Target, a plasmid stabilisation system protein from Flavobacteriales: MEVRWTEEAAKKLEDNLDFWIEKNKSNEYSLKIIQQVELVEKAISENPYFLANYIKSLNLYKRNFFNGKFSLLYEVIEEQGLIYIKLFRSNREKPID

Starting antibody Fv: VH: QVQLQESGPGLVKPSETLSLTCTVSGFSVKYQNWHWVRQAPGKGLEWLGVINSSRRTTYNTPFTSRLTISVDTSKNQFSLKLSSVTAADTAVYYCARELHFYFDHWGQGTLVTVSS VL: EIVLTQSPDFQSVTPKEKVTITCRASQSVGIYLHWYQQKPDQSPKLLIKHINMLESGIPSRFSGSGSGTDFTLTINSLEAEDAATYYCQQYGNNLYTFGQGTKLEIK

Predicted structure:
Amino acid sequence: MEVRWTEEAAKKLEDNLDFWIEKNKSNEYSLKIIQQVELVEKAISENPYFLANYIKSLNLYKRNFFNGKFSLLYEVIEEQGLIYIKLFRSNREKPID
Amino acid sequence: QVQLQESGPGLVKPSETLSLTCTVSGFSVKYQNWHWVRQAPGKGLEWLGVINSSRRTTYNTPFTSRLTISVDTSKNQFSLKLSSVTAADTAVYYCARELHFYFDHWGQGTLVTVSS
Amino acid sequence: EIVLTQSPDFQSVTPKEKVTITCRASQSVGIYLHWYQQKPDQSPKLLIKHINMLESGIPSRFSGSGSGTDFTLTINSLEAEDAATYYCQQYGNNLYTFGQGTKLEIK
Repeated sequence: MEVRWTEEAAKKLEDNLDFWIEKNKSNEYSLKIIQQVELVEKAISENPYFLANYIKSLNLYKRNFFNGKFSLLYEVIEEQGLIYIKLFRSNREKPID
Repeated sequence: QVQLQESGPGLVKPSETLSLTCTVSGFSVKYQNWHWVRQAPGKGLEWLGVINSSRRTTYNTPFTSRLTISVDTSKNQFSLKLSSVTAADTAVYYCARELHFYFDHWGQGTLVTVSS
Repeated sequence: EIVLTQSPDFQSVTPKEKVTITCRASQSVGIYLHWYQQKPDQSPKLLIKHINMLESGIPSRFSGSGSGTDFTLTINSLEAEDAATYYCQQYGNNLYTFGQGTKLEIK
């Protein structure tokens, strides 16, 4: 299945990468984050339901990655073979219920 | 597979508007960032602009007064219009898709010549 | 606007040699520095994303490095098929820019 990102989710990813570059004065952690993002995208594209929790209140699937530090929330549109990433977040944020 | 294909007139007269269309197959144009890039003969790549999934556009500074990028979701296409062209606008024009701030898919390119 | 300056503009190289191409940014570009290969009459092809991440299907002889304003594309053992023009590209300040290109010829 094809994985794609909303503008909002892509902006959240960019903000997170930029935050760690500035905080650490180094690219190293942000490079690990983006590498882990591409790995989890591949995993989701192969099976969007594996290791994912369905959040009924949002009608989205949640996949944790990078040792639980981050999550992707996404919609699965099987009839089109498409997966839409609607949210990227650090798991230091308030829980989504 | 995502594929991009440029189309439009190969010859445009000076002072007229250059109009190109990129047809996307294998994916919906409404959910990503779509770019135009050009290359004058024997020269390097020049980024022109982008339209994002919220239909907001950003144009490279020299083109802000002449360039319009738009999307037609019913035809799964996005388009470029460049007004008031001169010979300096002669180039191969590419459409491209962005992923994570880089261009992962490119069209084959179409040559547009601006000539009397 | 961020300007990317590549060096050299042109290089004639022998197969199996190590080749280094540099890209210097006028301002820091974080991790948003990518490399493309373009062969004559073809579209650009993504080689390396985010400084050092090799794109799927690209041979391991290609590598990238750098930080801040100074970046390098390396071809460890040049093959004849690597004759092409190479471009760096950045994202920053809501804009995308390319370097002017580096042309590699074999012989």

The site spans a helical face of the target and the neighbouring strands. The helices present acidic residues (Glu7, Glu14, Asp18, Glu38, Glu41) alongside hydrophobic ones (Leu13, Leu17, Ile21, Leu31, Ile34), while the strands contribute Glu2, Arg4, Trp5 and Tyr84. Numbering is sequential along each chain.

All structures here are predicted, and every binding outcome is computed from them rather than measured. Each design is compared with the parent sequence, meaning the best one so far.

## Design 1: VL Y91V

Y91V, in CDR-L3, is expected to reduce affinity. VL Tyr91 lies against target Glu14 and hydrogen-bonds to it, whereas valine makes no lasting contact with the target. A short, nonpolar side chain has neither the reach nor the donor group to engage this carboxylate.

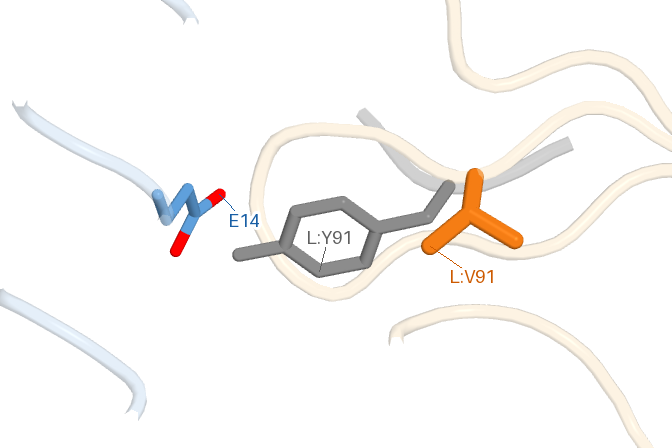
VL Y91V beside target Glu14, with the old side chain in gray, the new one in orange and the target in blue. These views use one predicted model apiece and draw its polar contacts as dashes; the text counts only contacts that most of the models share.

## Design 2: VL K49Y

The framework mutation K49Y is expected to reduce affinity. VL Lys49 both touches target Glu38 and forms a salt bridge with it, and tyrosine keeps only the packing. The VL Gly30 backbone also loses its hydrogen bond to target Asn27, and VL Ile31 loses contact with target Ile21, so the missing charge may be only part of the cost.

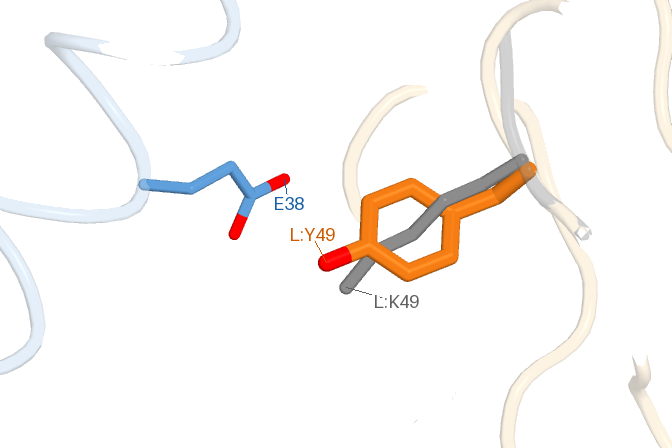
VL K49Y beside target Glu38.

## Design 3: VL I31W

With I31W in CDR-L1, a large reduction in affinity is expected. VL Ile31 nestles among target Leu17, Ile21, Asn27, Ser30, Leu31 and Ile34. The tryptophan cannot be placed reliably, so its contacts are unknown, but the indole is plausibly too bulky for this space.

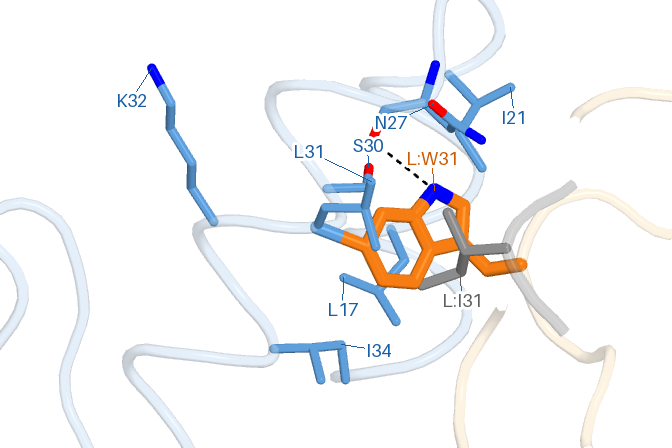
VL I31W among target Leu17, Ile21, Asn27, Ser30, Leu31, Lys32 and Ile34.

## Design 4: VH F27Y

F27Y, in CDR-H1, is expected to leave affinity about the same. Both rings rest on target Arg4, and tyrosine adds packing and a hydrogen bond to target Glu2. These extra contacts bring no evident benefit, and the parent sequence keeps phenylalanine.

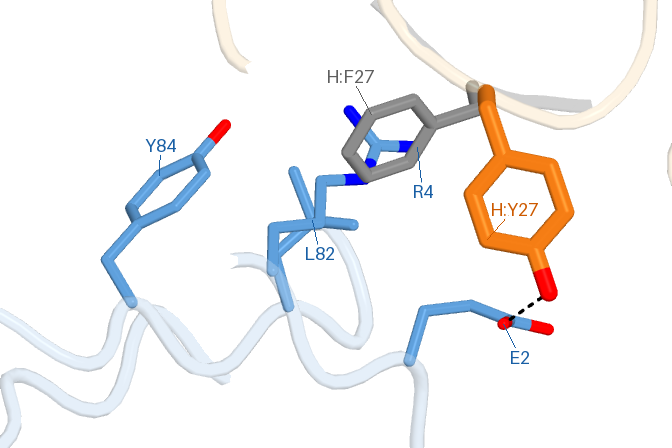
VH F27Y with target Glu2, Arg4, Leu82 and Tyr84.

## Design 5: VL Y91K

Little change in affinity is expected from Y91K, which is not carried forward. Lysine replaces the tyrosine's hydrogen bond and packing at target Glu14 with a salt bridge, while VH His100 loses its packing against target Glu41. Taken with Y91V, this suggests that the position needs a polar partner for Glu14, either neutral or positive.

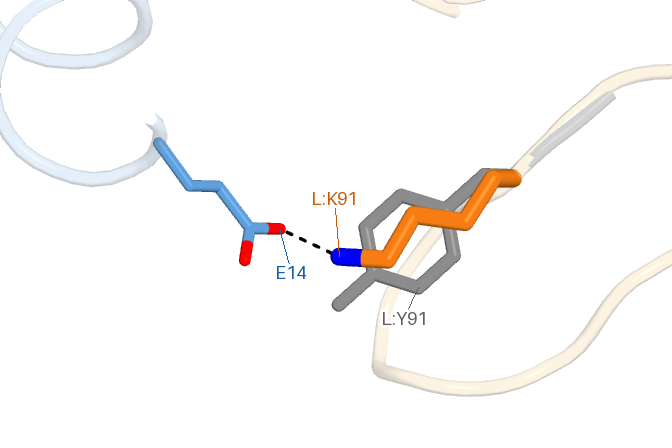
VL Y91K beside target Glu14.

## Design 6: VH S54Y

In CDR-H2, S54Y is expected to reduce affinity. VH Ser54 hydrogen-bonds to target Glu7, but tyrosine merely leans against it. The larger side chain probably carries its hydroxyl too far out to preserve the bond.

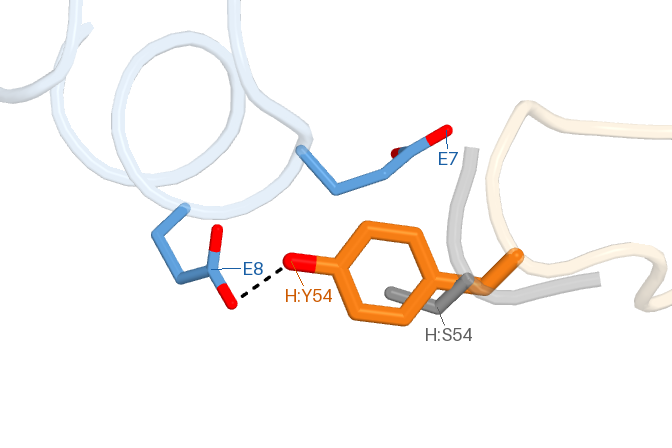
VH S54Y with target Glu7 and Glu8.

## Design 7: VH H100K

The CDR-H3 mutation H100K is expected to reduce affinity. VH His100 fits against target Trp5, Ile34 and Glu41 and hydrogen-bonds to Glu41. Lysine forms salt bridges with target Glu38 and Glu41 but retains packing only with Trp5, and VL Ile31 loses contact with target Ile21 and Ser30. The new charge pairs apparently do not make up for the poorer fit.

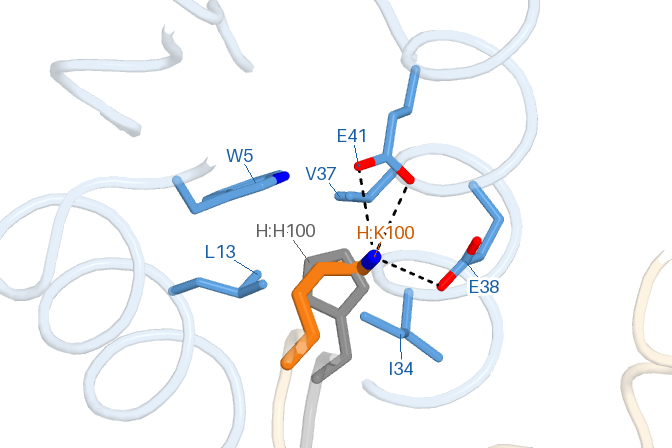
VH H100K among target Trp5, Leu13, Ile34, Val37, Glu38 and Glu41.

## Design 8: VL M53V

Reduced affinity is expected for M53V in CDR-L2. The long, flexible VL Met53 spans target Ile34, Gln35 and Glu38, whereas valine reaches only Gln35. Covering less of this helix is the likely cost.

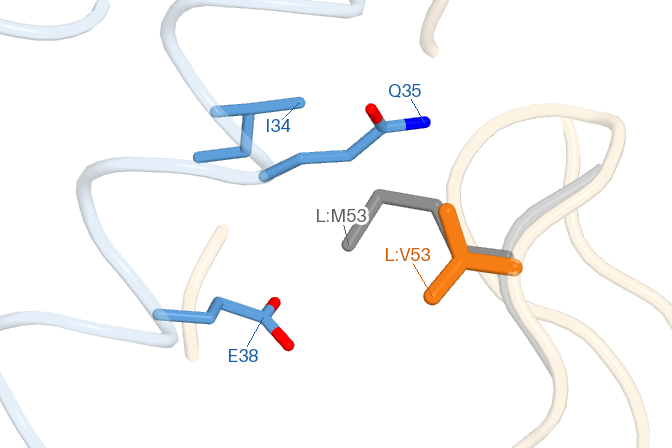
VL M53V with target Ile34, Gln35 and Glu38.

## Design 9: VH H100F

H100F is expected to reduce affinity sharply. Phenylalanine keeps the histidine's packing partners and adds target Leu13, Val37 and Glu38, but it cannot hydrogen-bond to target Glu41. Covering a carboxylate without offering it a partner may outweigh the added packing. Together with H100K, this suggests that histidine suits the site by being both a ring and polar.

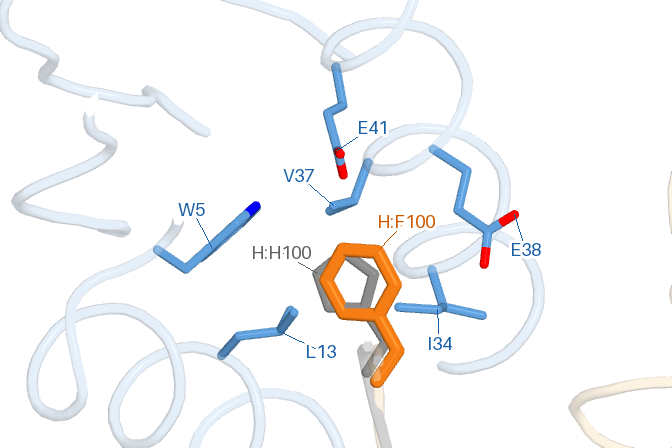
VH H100F among target Trp5, Leu13, Ile34, Val37, Glu38 and Glu41.

## Design 10: VL I51A

I51A, in CDR-L2, is expected to reduce affinity. VL Ile51 only grazes target Asn27. Alanine makes no persistent contact, and VL Ser67 now meets Asn27. These small changes do not explain the result, though the isoleucine might help support the loop.

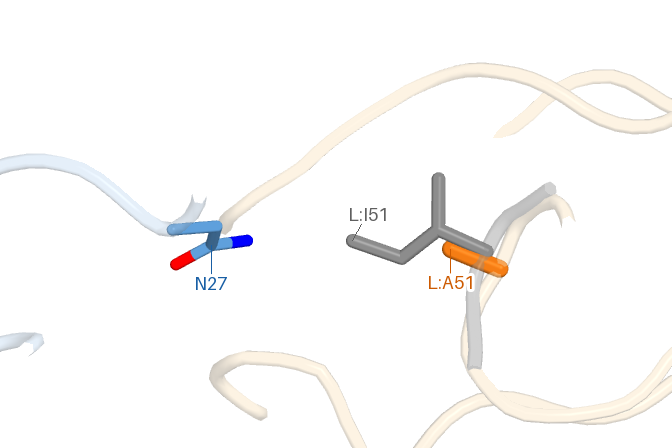
VL I51A near target Asn27.

## Design 11: VH Y31V

Affinity is expected to hold roughly steady with Y31V in CDR-H1. VH Tyr31 rests against target Tyr84, and valine touches both Tyr84 and target Arg4, so the binder's aromatic ring seems dispensable. The parent sequence is still the starting one.

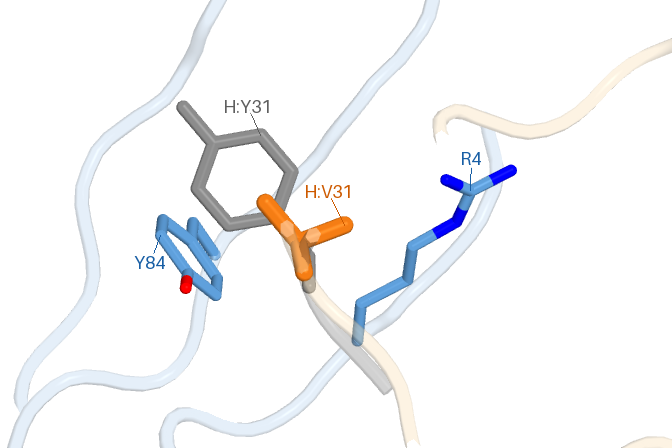
VH Y31V with target Arg4 and Tyr84.

## Design 12: VL G92R

G92R, in CDR-L3, is expected to enhance affinity. VL Gly92 has no stable contact with the target, while arginine reaches target Asp18 to form a salt bridge. The benefit probably comes from adding a charge pair without giving up an existing contact. G92R enters the parent sequence.

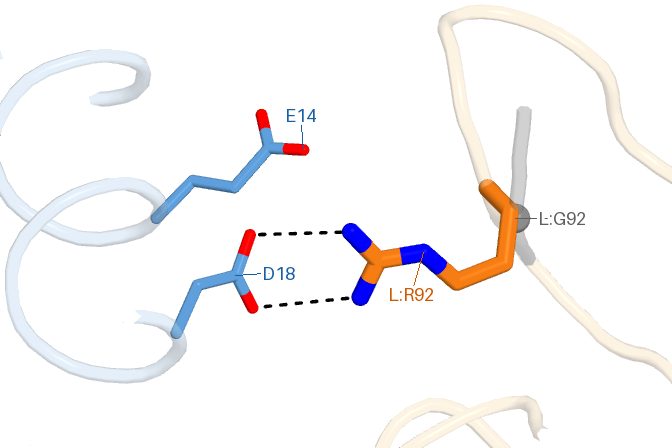
VL G92R with target Glu14 and Asp18.

## Design 13: VH Y31G

On this background, Y31G is expected to enhance affinity. In the current parent sequence, VH Tyr31 lies against target Ile77, Leu82 and Tyr84, whereas glycine just brushes target Arg4, Trp5 and Tyr84. Its neighbours gain hydrogen bonds: VH Ser28 and the VH Lys30 backbone to target Arg4, and VH Gln32 to target Glu2. VH Arg97 loses a salt bridge to Glu2 but also escapes the nearby positive charge of Arg4.

Since valine gave no gain, albeit in the earlier parent, glycine's flexibility or lack of a side chain may be what lets the loop settle against the strand. Y31G is carried forward.

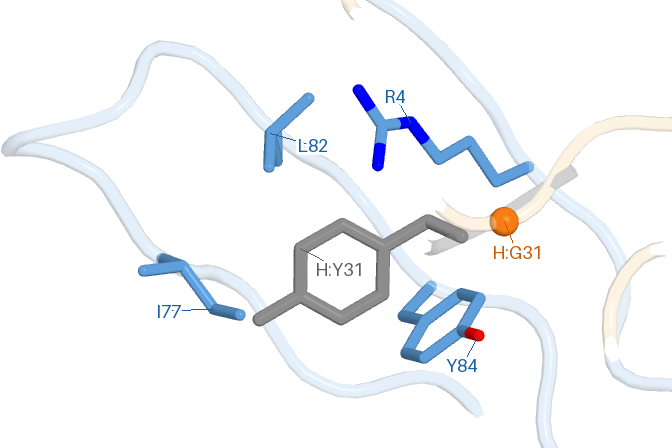
VH Y31G with target Arg4, Ile77, Leu82 and Tyr84.

## Design 14: VH F101W

Enhanced affinity is expected from F101W in CDR-H3. VH Phe101 contacts only target Glu14, while tryptophan extends to target Leu13 and Leu17 as well, and VL Arg92 gains a salt bridge to Glu14. Hydrogen bonds from VH Ser28 to target Arg4 and from VH Ser53 to the target Trp5 backbone are lost, as is the contact between VH His100 and target Ile34. The broader hydrophobic contact and added charge pair appear to outweigh these losses, and F101W joins the parent sequence.

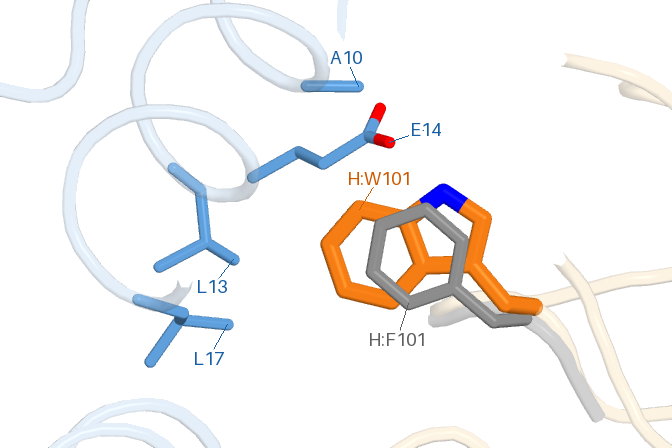
VH F101W with target Ala10, Leu13, Glu14 and Leu17.

## Design 15: VL I51L

I51L is expected to leave affinity essentially unchanged and is not kept. Leucine sits against target Asn27 and Leu31, where isoleucine only skims Asn27. Read alongside I51A, this suggests that hydrophobic bulk matters more here than direct contact with the target.

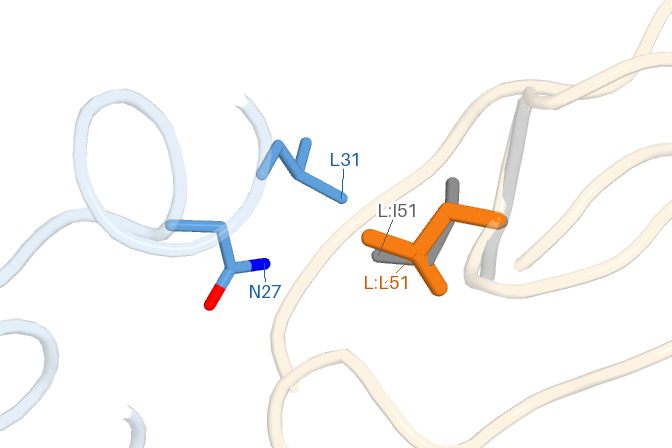
VL I51L with target Asn27 and Leu31.

## What the predictions favor

The best sequence is design 14, which combines VL G92R, VH Y31G and VH F101W: VH: QVQLQESGPGLVKPSETLSLTCTVSGFSVKGQNWHWVRQAPGKGLEWLGVINSSRRTTYNTPFTSRLTISVDTSKNQFSLKLSSVTAADTAVYYCARELHWYFDHWGQGTLVTVSS VL: EIVLTQSPDFQSVTPKEKVTITCRASQSVGIYLHWYQQKPDQSPKLLIKHINMLESGIPSRFSGSGSGTDFTLTINSLEAEDAATYYCQQYRNNLYTFGQGTKLEIK

Together these mutations are expected to enhance affinity greatly over the start, and the interface is predicted with confidence.

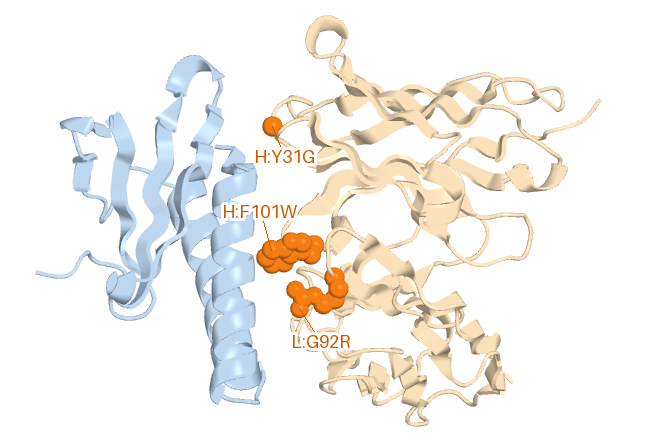
The final complex, with the target in pale blue, the binder in pale orange and the side chains that differ from the start as orange spheres.

The predictions favor a binder that meets the target's acidic residues with well-placed donors or positive charges. VH Asn52, Ser54 and Arg56 engage target Glu7; VL Tyr32, Tyr91 and Arg92 cover target Glu14 and Asp18; and VL Lys49 and VH Tyr102 hold target Glu38. At target Glu41, the polar ring of VH His100 is preferred to either lysine or phenylalanine.

Elsewhere, the preference is for matching size: isoleucine at VL 31, a long methionine at VL 53, isoleucine or leucine at VL 51, a broad tryptophan at VH 101 and glycine at VH 31. The predictions argue against crowding VL 31, trimming VL 51 or 53, and trading a hydrogen bond or salt bridge to a carboxylate for packing alone.